# Changing a nanobody against a Ferrovibrio metal-associated domain

The target is a heavy metal-associated domain-containing protein from Ferrovibrio.

Target sequence (possibly one domain of the protein): MYVLSIEGMTCEACKRAISTAIGLAAPGIPFEVDLARNQVRFNALPTTAQATVRNAIRDAGYGILETGSR

Starting nanobody, numbered sequentially along the chain: QVQLVESGGGLVQAGGSLRLSCAASGYTSSFEGNGWFRQAPGKEREGVAAMDSDGSIKLYADSVKGRFTISRDKGKNTVYLQMDSLKPEDTATYYCAAMLDSDSWWLELQWGQGTQVTVSS

Folding the sequences together gives this model.
Amino acid sequence: MYVLSIEGMTCEACKRAISTAIGLAAPGIPFEVDLARNQVRFNALPTTAQATVRNAIRDAGYGILETGSR
Amino acid sequence: QVQLVESGGGLVQAGGSLRLSCAASGYTSSFEGNGWFRQAPGKEREGVAAMDSDGSIKLYADSVKGRFTISRDKGKNTVYLQMDSLKPEDTATYYCAAMLDSDSWWLELQWGQGTQVTVSS
């Protein structure tokens, strides 16, 4: 399981933007966007796709928390 | 089950335009959006354009920004990709996709069969 904690994901429009960005960047890789936990979760994310997904989220305007700080 | 059928591909000279269409049947409210993807021979499939379910969010690959436009006609369940100022580098098979429910770990894109776009120099 690969889990990204997202900074700034506060609304449904944010969830849609993140979902759209990931779908564009990493087609065919299943994921879940959890607004309540501020997380994007992948059952399996190939190492070759991890940077692509993270960059897509950042390019959509959202931060990723790397160290577990809240 | 959703079926997606692309059309509108063809051979065009560099600088030309094409408009791709994607007809969806069996569309449901569980779709989170629509996208266009392409794959050139010997390359990985890459995202070209995507939009959310109400069309308020549109994203494009850097290589096509300002030249391609994604749009939708909800009355016809049809998604379009207007491609202007085409370059030989845009030569690829273009696929449309529907993004399924994003609340699930098993979200999958539904794919069409593809339509060929060939841009000659």
């Amino acid at each position: 399981m690969y889990v990204l904690s997202i900074e700034g994901m506060t609304c449904e429009a944010c969830k849609r933007a993140i979902s759209t960005a990931i779908g564009l960047a990493a087609p065919g890789i299943p994921f879940e966007v959890d607004l309540a936990r501020n997380q994007v979760r992948f059952n399996a994310l190939p190492t070759t796709a991890q940077a692509t997904v993270r960059n897509a989220i950042r390019d959509a305007g959202y931060g990723i928390l790397e160290t577990g700080s809240r | 089950q959703v079926q997606l059928v692309e059309s509108g591909g063809g051979l065009v000279q560099a600088g030309g335009s094409l408009r791709l269409s994607c007809a969806a049947s069996g569309y449901t409210s569980s779709f989170e959006g629509n996208g266009w993807f392409r794959q050139a021979p010997g390359k990985e499939r890459e995202g070209v354009a995507a939009m959310d379910s109400d069309g308020s969010i549109k994203l494009y690959a850097d290589s096509v920004k300002g030249r391609f436009t994604i749009s939708r006609d909800k009355g016809k369940n049809t998604v379009y990709l207007q491609m202007d100022s085409l370059k030989p580098e845009d030569t690829a098979t273009y696929y449309c996709a529907a993004m399924l429910d994003s609340d699930s770990w098993w979200l999958e894109l539904q794919w069409g069969q593809g339509t060929q776009v060939t841009v000659s120099s």

All structures and binding effects here are computed estimates, which only experiments could confirm.

## CDR2 and CDR3 around the target's helix

Trial 1 is I57A, and its predicted effect on binding is a probable impairment. In the starting design, which is our reference, I57 of CDR2 rests against R16 and A17 on the target's helix. With alanine there, the complex can no longer be modelled reliably. A methyl group presumably cannot cover the stretch of helix that isoleucine does, so I57 stays.

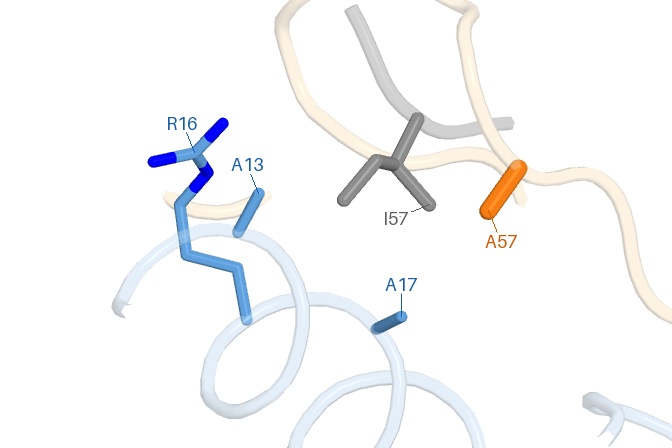
I57A near target A13, R16 and A17, with the old side chain in gray, the new one in orange and the target's residues in blue. Throughout, dashed lines are the polar contacts of just the one model drawn; a bond that most other predictions lack is treated as absent in the text.

In trial 2, introducing S53D/M99L/S102D/W105G is predicted to lower binding. These positions sit at the margins of the reference's interface. S53 in CDR2 grazes target R16, while in CDR3, M99 brushes target S19 and G23, W105 brushes target F31 and E32, and S102 makes no lasting contact. The variant has no dependable pose, and such faint contacts don't tell us which change is responsible. The set is dropped.

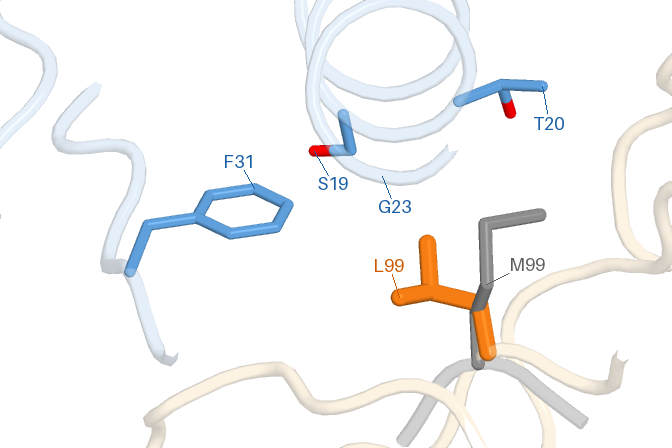
M99L with target S19, T20, G23 and F31.

For trial 3, D52Q/L59W/D103Y/L107W is computed to be unfavorable for binding. In the reference, D52 forms a salt bridge with target R16, L59 lies on target T20 and A21, and L107 lies on target F31, while D103 has no regular partner. Glutamine removes the bridging charge, and the tryptophans put large rings where leucines fitted. Either could hurt, but the variant's placement is too uncertain to say, and the reference stands.

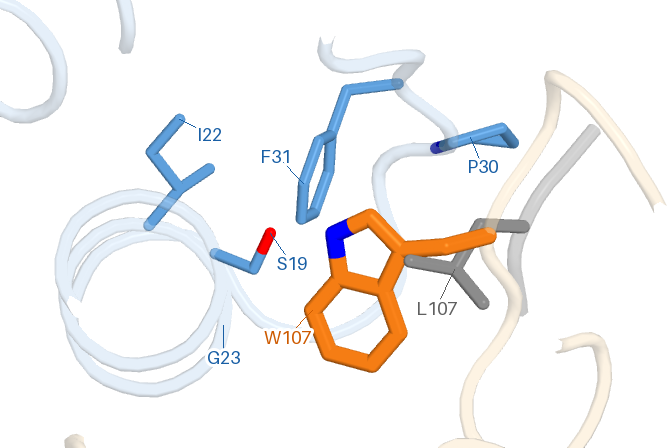
L107W laid onto the earlier design's pose, with target S19, I22, G23, P30 and F31.

## CDR3 and the framework-side contacts

Trial 4, D103E, comes out as a probable wash for predicted binding. The CDR3 aspartate has no stable contact with the target, and glutamate, one carbon longer, only just reaches target K15. Opposite charges attract, but a glancing encounter at an exposed edge is probably worth little. D103 is retained.

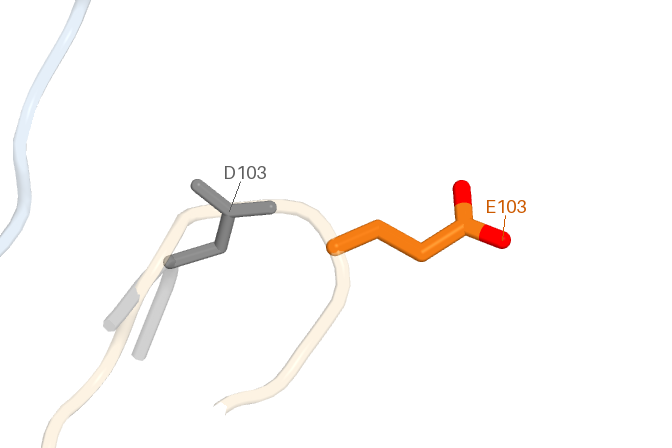
D103E with the old binder laid onto the new pose, where no target residue is close enough to be drawn.

In trial 5, introducing L107E is expected to leave binding about intact. Leucine leans on target F31, whereas glutamate leans on the neighboring P30. Trading a hydrophobic side chain for a charged one might seem costly, but glutamate's methylene groups can still sit against a proline ring, so one contact may simply replace the other. With nothing gained, the reference keeps L107.

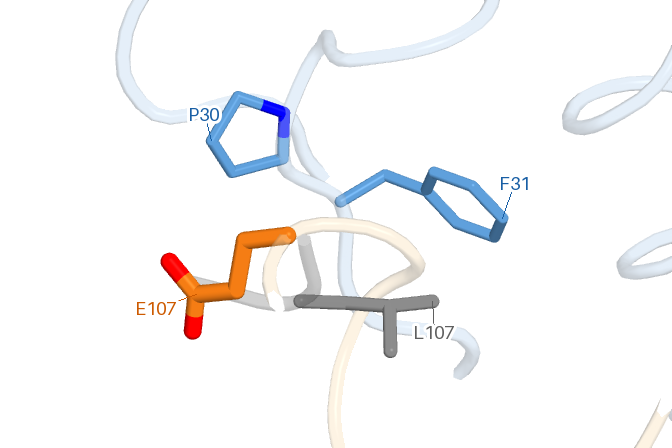
L107E beside target P30 and F31.

Trial 6, A50V/S56R/M99L/S102T, is predicted to be unfavorable for binding. The reference's A50 tucks against target L24, S56 skims target R16, M99 skims the same helix, and S102 stays clear. No trustworthy pose emerges for the variant. Valine may crowd L24, and arginine at 56 would bring positive charge near the target's own arginine, but neither idea is tested separately. None of the changes is kept.

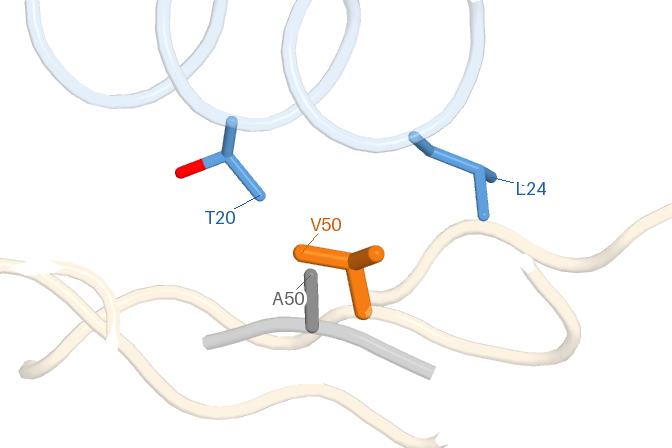
A50V with target T20 and L24.

Trial 7 is L109W, a probable improvement in predicted binding, and a large one. Leucine at this CDR3 position sits on P27 in a target loop. Tryptophan instead lies against G23 of the target's helix and hydrogen-bonds to its backbone, and binder I57 picks up a contact with target T20.

The chemistry makes sense. Glycine has no side chain, so it leaves a flat patch with accessible backbone, and an indole can cover that patch while donating a hydrogen bond from its NH. That is an inference, but the gain belongs to this single change, and the W109 design becomes the reference.

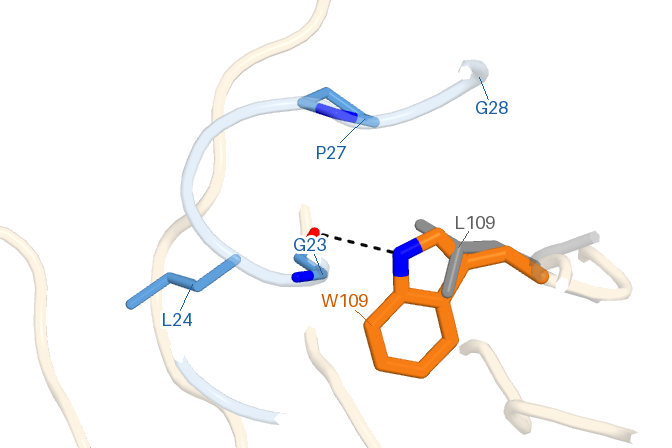
L109W among target G23, L24, P27 and G28.

## The helix face and the strand edge

In trial 8, introducing S56T/L59R/W106F/L107I is predicted to lower binding. The reference's W106 spreads over target M1, P30, F31, E32, R41, F42 and N43, and the smaller phenylalanine gives up M1, P30 and R41. Binder L107 has a backbone-to-backbone hydrogen bond with F31 at the edge of the target's strand, and isoleucine preserves both that and the packing. In CDR2, R59 still lies on target T20 and A21 and reaches target A60, while T56 loses the faint touch on R16.

Losses also appear at unchanged positions: binder M99 leaves target F31, binder E108 leaves target P30, and W109 loses its hydrogen bond to G23. A shift in how CDR3 sits may therefore explain the decline. The reference is unchanged.

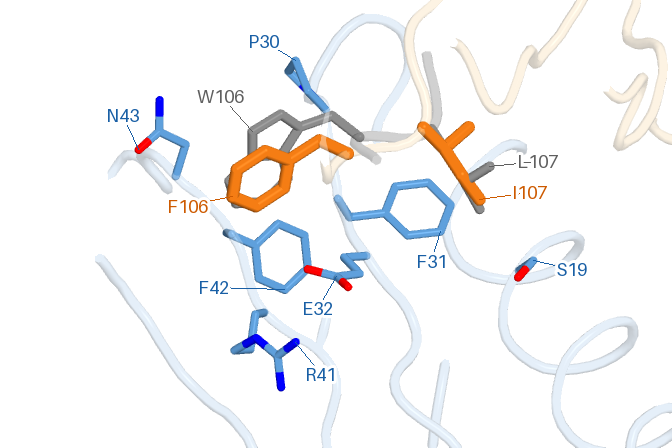
W106F and L107I with target S19, P30, F31, E32 and R41 to N43.

Trial 9, L59K/W106F/L107F, is computed to be strongly unfavorable for binding. Lysine at 59 holds target A21 but loses T20, and F106 touches only target P30 and F31. F107 keeps the backbone bond and packing with F31 and adds target K15, evidently without making up the difference. A charged residue may suit the small, uncharged T20 and A21 less well than leucine does, though these changes can't be separated. All are discarded.

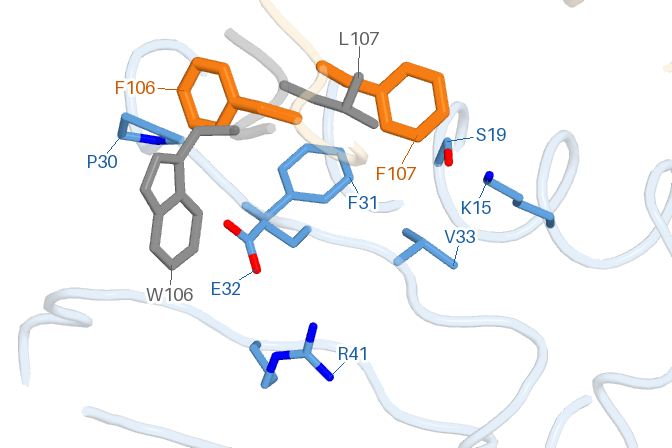
W106F and L107F with target K15, S19, P30 to V33 and R41.

Trial 10 is D52Q/S56R/L107I, and the prediction is a probable impairment, a large one. No reliable binding geometry is found, so we can only reason from the reference. There, D52 pairs with target R16, S56 lies just beside that arginine, and L107 engages target F31. Removing a negative charge and adding a positive one should make CDR2 less welcoming to R16, although isoleucine at 107 may contribute too. The reference stays.

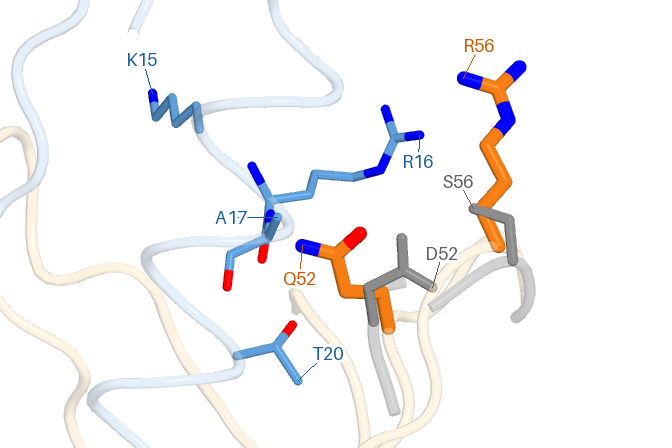
D52Q and S56R laid onto the earlier design's pose, with target K15, R16, A17 and T20.

In trial 11, introducing I57F/L59I/L107Q is expected to lower binding. Phenylalanine at 57 keeps target A17 and T20 and reaches target A60, but lets go of R16. Isoleucine at 59 keeps target A21 and trades T20 for L24. Q107 preserves the F31 contacts and hydrogen-bonds to target S19, as does the binder's own E32, while W106 slips off target M1 and R41.

New hydrogen bonds don't guarantee a gain, because polar groups must give up water to form them. Here they may fail to offset the altered packing, and the variant is set aside.

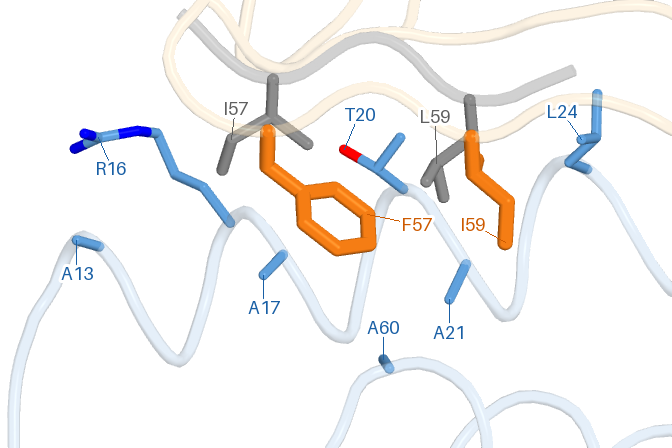
I57F and L59I with target A13, R16, A17, T20, A21, L24 and A60.

## CDR3 beside target residues 30 to 33, and the surrounding loops

Trial 12, S30G/W105G/W106I, is predicted to be favorable for binding. Position 30 in CDR1 has no persistent target contact as either residue, and position 105 only grazes target F31 and E32 before and after. Isoleucine at 106 shrinks the tryptophan's broad footprint to target P30 and E32.

The contacts don't explain this gain. Perhaps the loop settles more easily without adjacent bulky rings. All three changes enter the new reference.

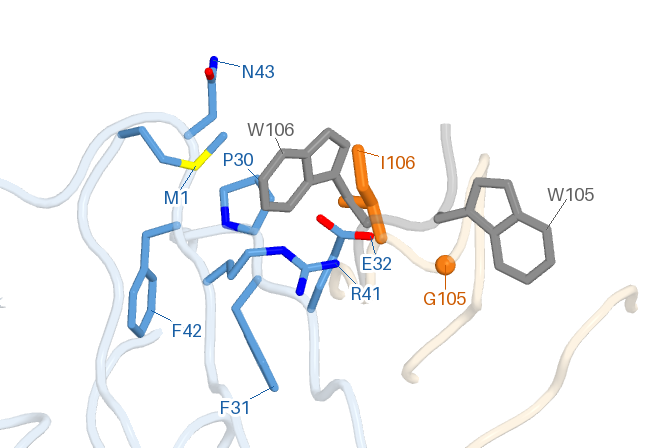
W106I and W105G with target M1, P30, F31, E32 and R41 to N43.

Trial 13, E108S, is a probable wash in the prediction. Glutamate and serine both rest on target P30, suggesting that this contact needs neither the charge nor the longer side chain. The reference keeps E108.

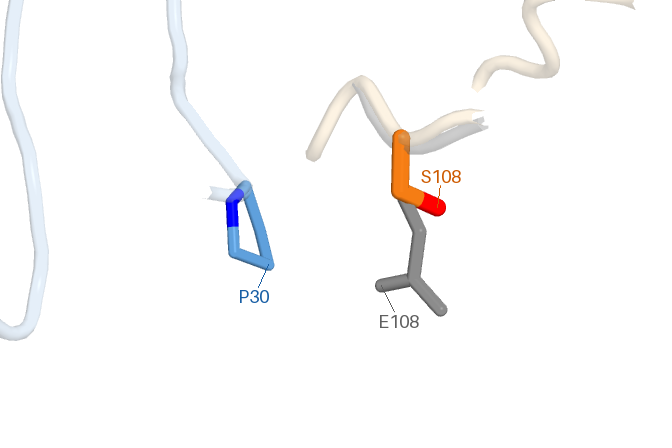
E108S next to target P30.

In trial 14, introducing G105W is predicted to lower binding. This reverses one change from trial 12, so it shows that glycine is preferred to tryptophan here in the current design. Both residues merely brush target F31 and E32, leaving the contacts uninformative. Glycine may permit a backbone turn that helps its neighbors fit, or it may just remove unproductive bulk. G105 stays.

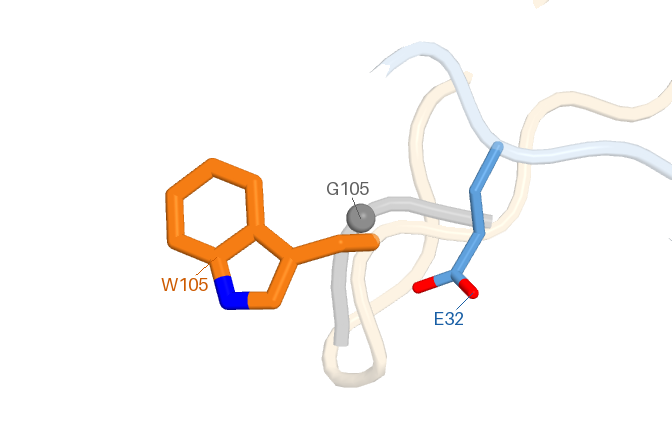
G105W near target E32.

Trial 15, D52T/D54E/L107F/E108I, is computed to be very unfavorable for binding. Threonine at 52 still touches target R16 but cannot form the salt bridge, while E54 maintains the bridge that D54 made and also lies against the arginine. F107 keeps its backbone bond and spreads over target K15, S19, F31 and V33, and I108 loses target P30.

Elsewhere, binder I57 comes off target R16 and T20, while binder E32 meets target R16 and binder M99 meets target S19. My reading is that the added packing fails to compensate for a disturbed CDR2 grip, though no single change is isolated. The reference holds.

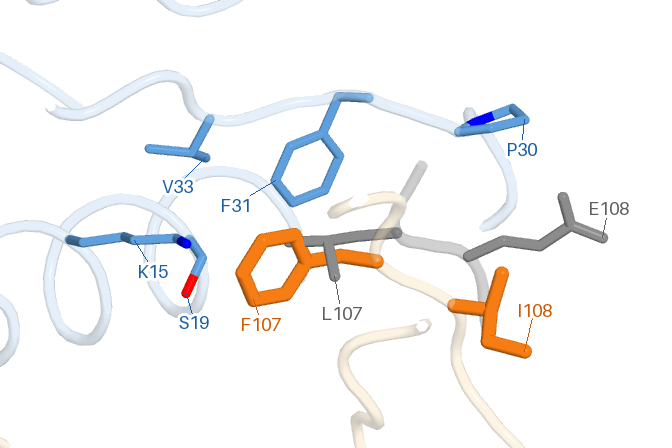
L107F and E108I with target K15, S19, P30, F31 and V33.

Trial 16 is S104L/G105P/I106A/L107I, which the prediction marks as a probable impairment of large size. L104 and P105 remain as marginal to the target's strand as the residues they replace. Alanine at 106 only skims target P30 and F31, where isoleucine sat firmly on P30 and E32. I107 retains the F31 contacts.

The binder gains a salt bridge from D101 to target K15, and M99 moves from target F31 to S19, but D52 and I57 both lose their packing on target R16. Replacing flexible glycine with rigid proline may reshape the loop enough to disturb CDR2 as well. Nothing is carried forward.

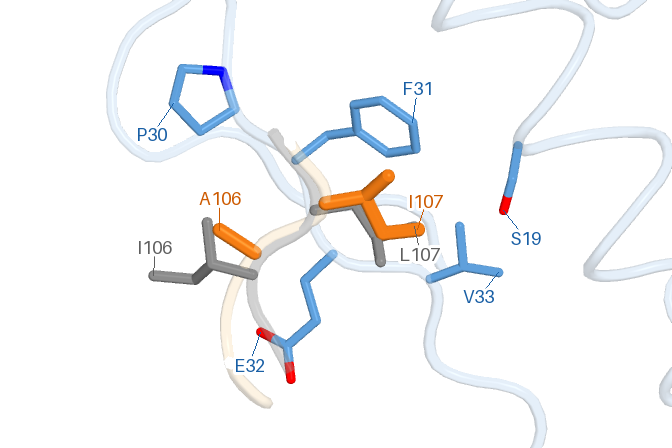
L107I and I106A with target S19 and P30 to V33.

In trial 17, introducing L107G is expected to lower binding sharply. Leucine both packs on target F31 and bonds to its backbone. Glycine does neither, and its backbone pairs with target G28 instead. Binder I57 also loses target T20, M99 loses F31, and framework W111 loses P27.

So even a backbone hydrogen bond can depend on the side chain. Since glutamate was tolerated here in the starting design, the likely need is for enough side chain to brace the loop, rather than for leucine specifically. L107 is kept.

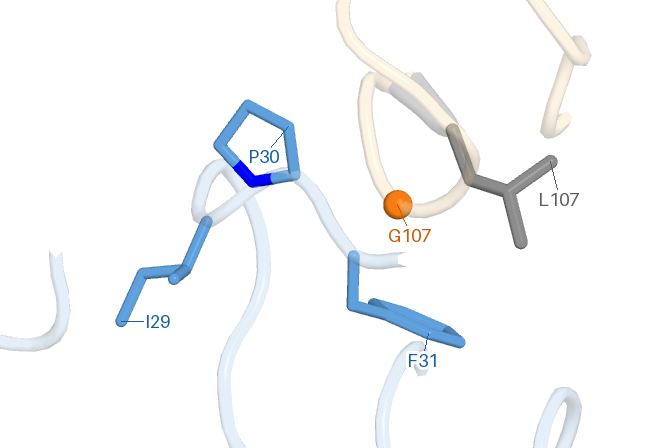
L107G with the old binder laid onto the new pose, beside target I29, P30 and F31.

Trial 18, E32R/S53D/K58I/E108S, is predicted to be favorable for binding. Binder positions 32 in CDR1 and 58 in CDR2 have no regular target contact before or after. D53 only grazes target R16, as serine did, and S108 rests on target P30, as glutamate did.

The contacts offer no clear explanation. E108S alone was neutral, which points to the other changes or to the combination. Extra negative charge near R16 could help, as could subtler changes in loop shape. All four changes are carried forward.

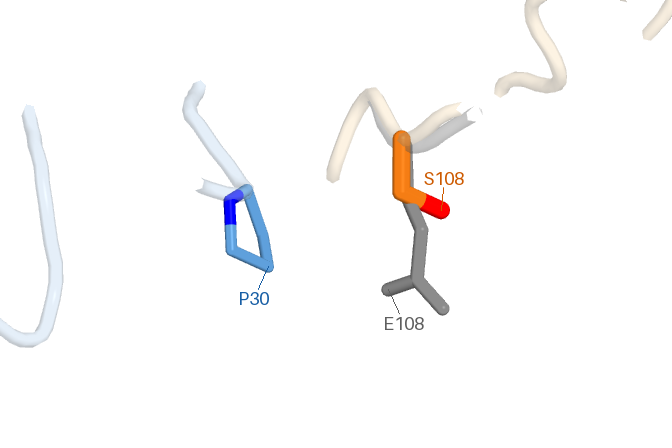
E108S beside target P30.

## What this target wants from a binder

The best design is the one from trial 18, which carries S30G/E32R/S53D/K58I/W105G/W106I/E108S/L109W relative to the start. It is predicted to bind far better than the starting nanobody, with a confidently modelled interface.

Final sequence: QVQLVESGGGLVQAGGSLRLSCAASGYTSGFRGNGWFRQAPGKEREGVAAMDDDGSIILYADSVKGRFTISRDKGKNTVYLQMDSLKPEDTATYYCAAMLDSDSGILSWQWGQGTQVTVSS

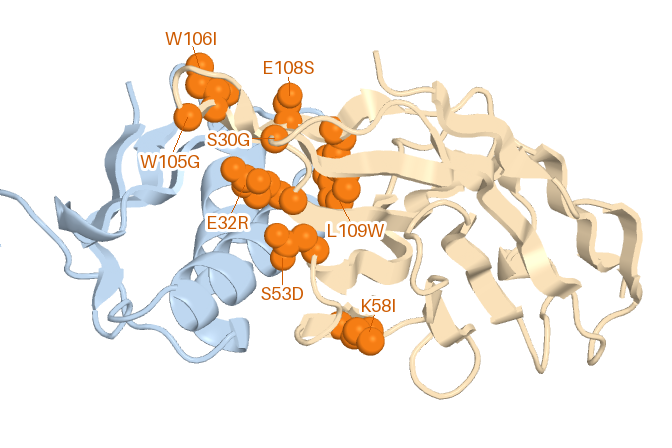
The whole final complex, with the target in pale blue, the binder in pale orange and the side chains that differ from the start as orange spheres.

On the target's helix, the predictions favor acidic and polar partners for R16: binder D52 and D54 form salt bridges to it, and S56 adds a hydrogen bond in the final design. Further along, they favor aliphatic side chains, with I57 on target A17 and T20 and L59 on T20 and A21. Binder A50 and F37 cover target L24, and F37 and W111 meet target P27. The clearest single gain is tryptophan at 109, which covers target G23 and bonds to its backbone.

At the target's strand, the predictions favor a substantial side chain at 107, with leucine unbeaten, holding the backbone against target F31 while binder M99 packs on the same residue. Glycine is preferred to tryptophan at 105, isoleucine at 106 serves target P30 and E32, and position 108 accepts either glutamate or serine.

The clearest things to avoid are cutting I57 down to alanine, cutting L107 down to glycine and restoring tryptophan at 105. Variants that remove the charge at 52, put arginine at 56 or replace L59 also fare worse in the predictions, though always alongside other changes. A wider footprint alone is a poor guide, since the favored designs are those that keep both the helix and the strand edge engaged.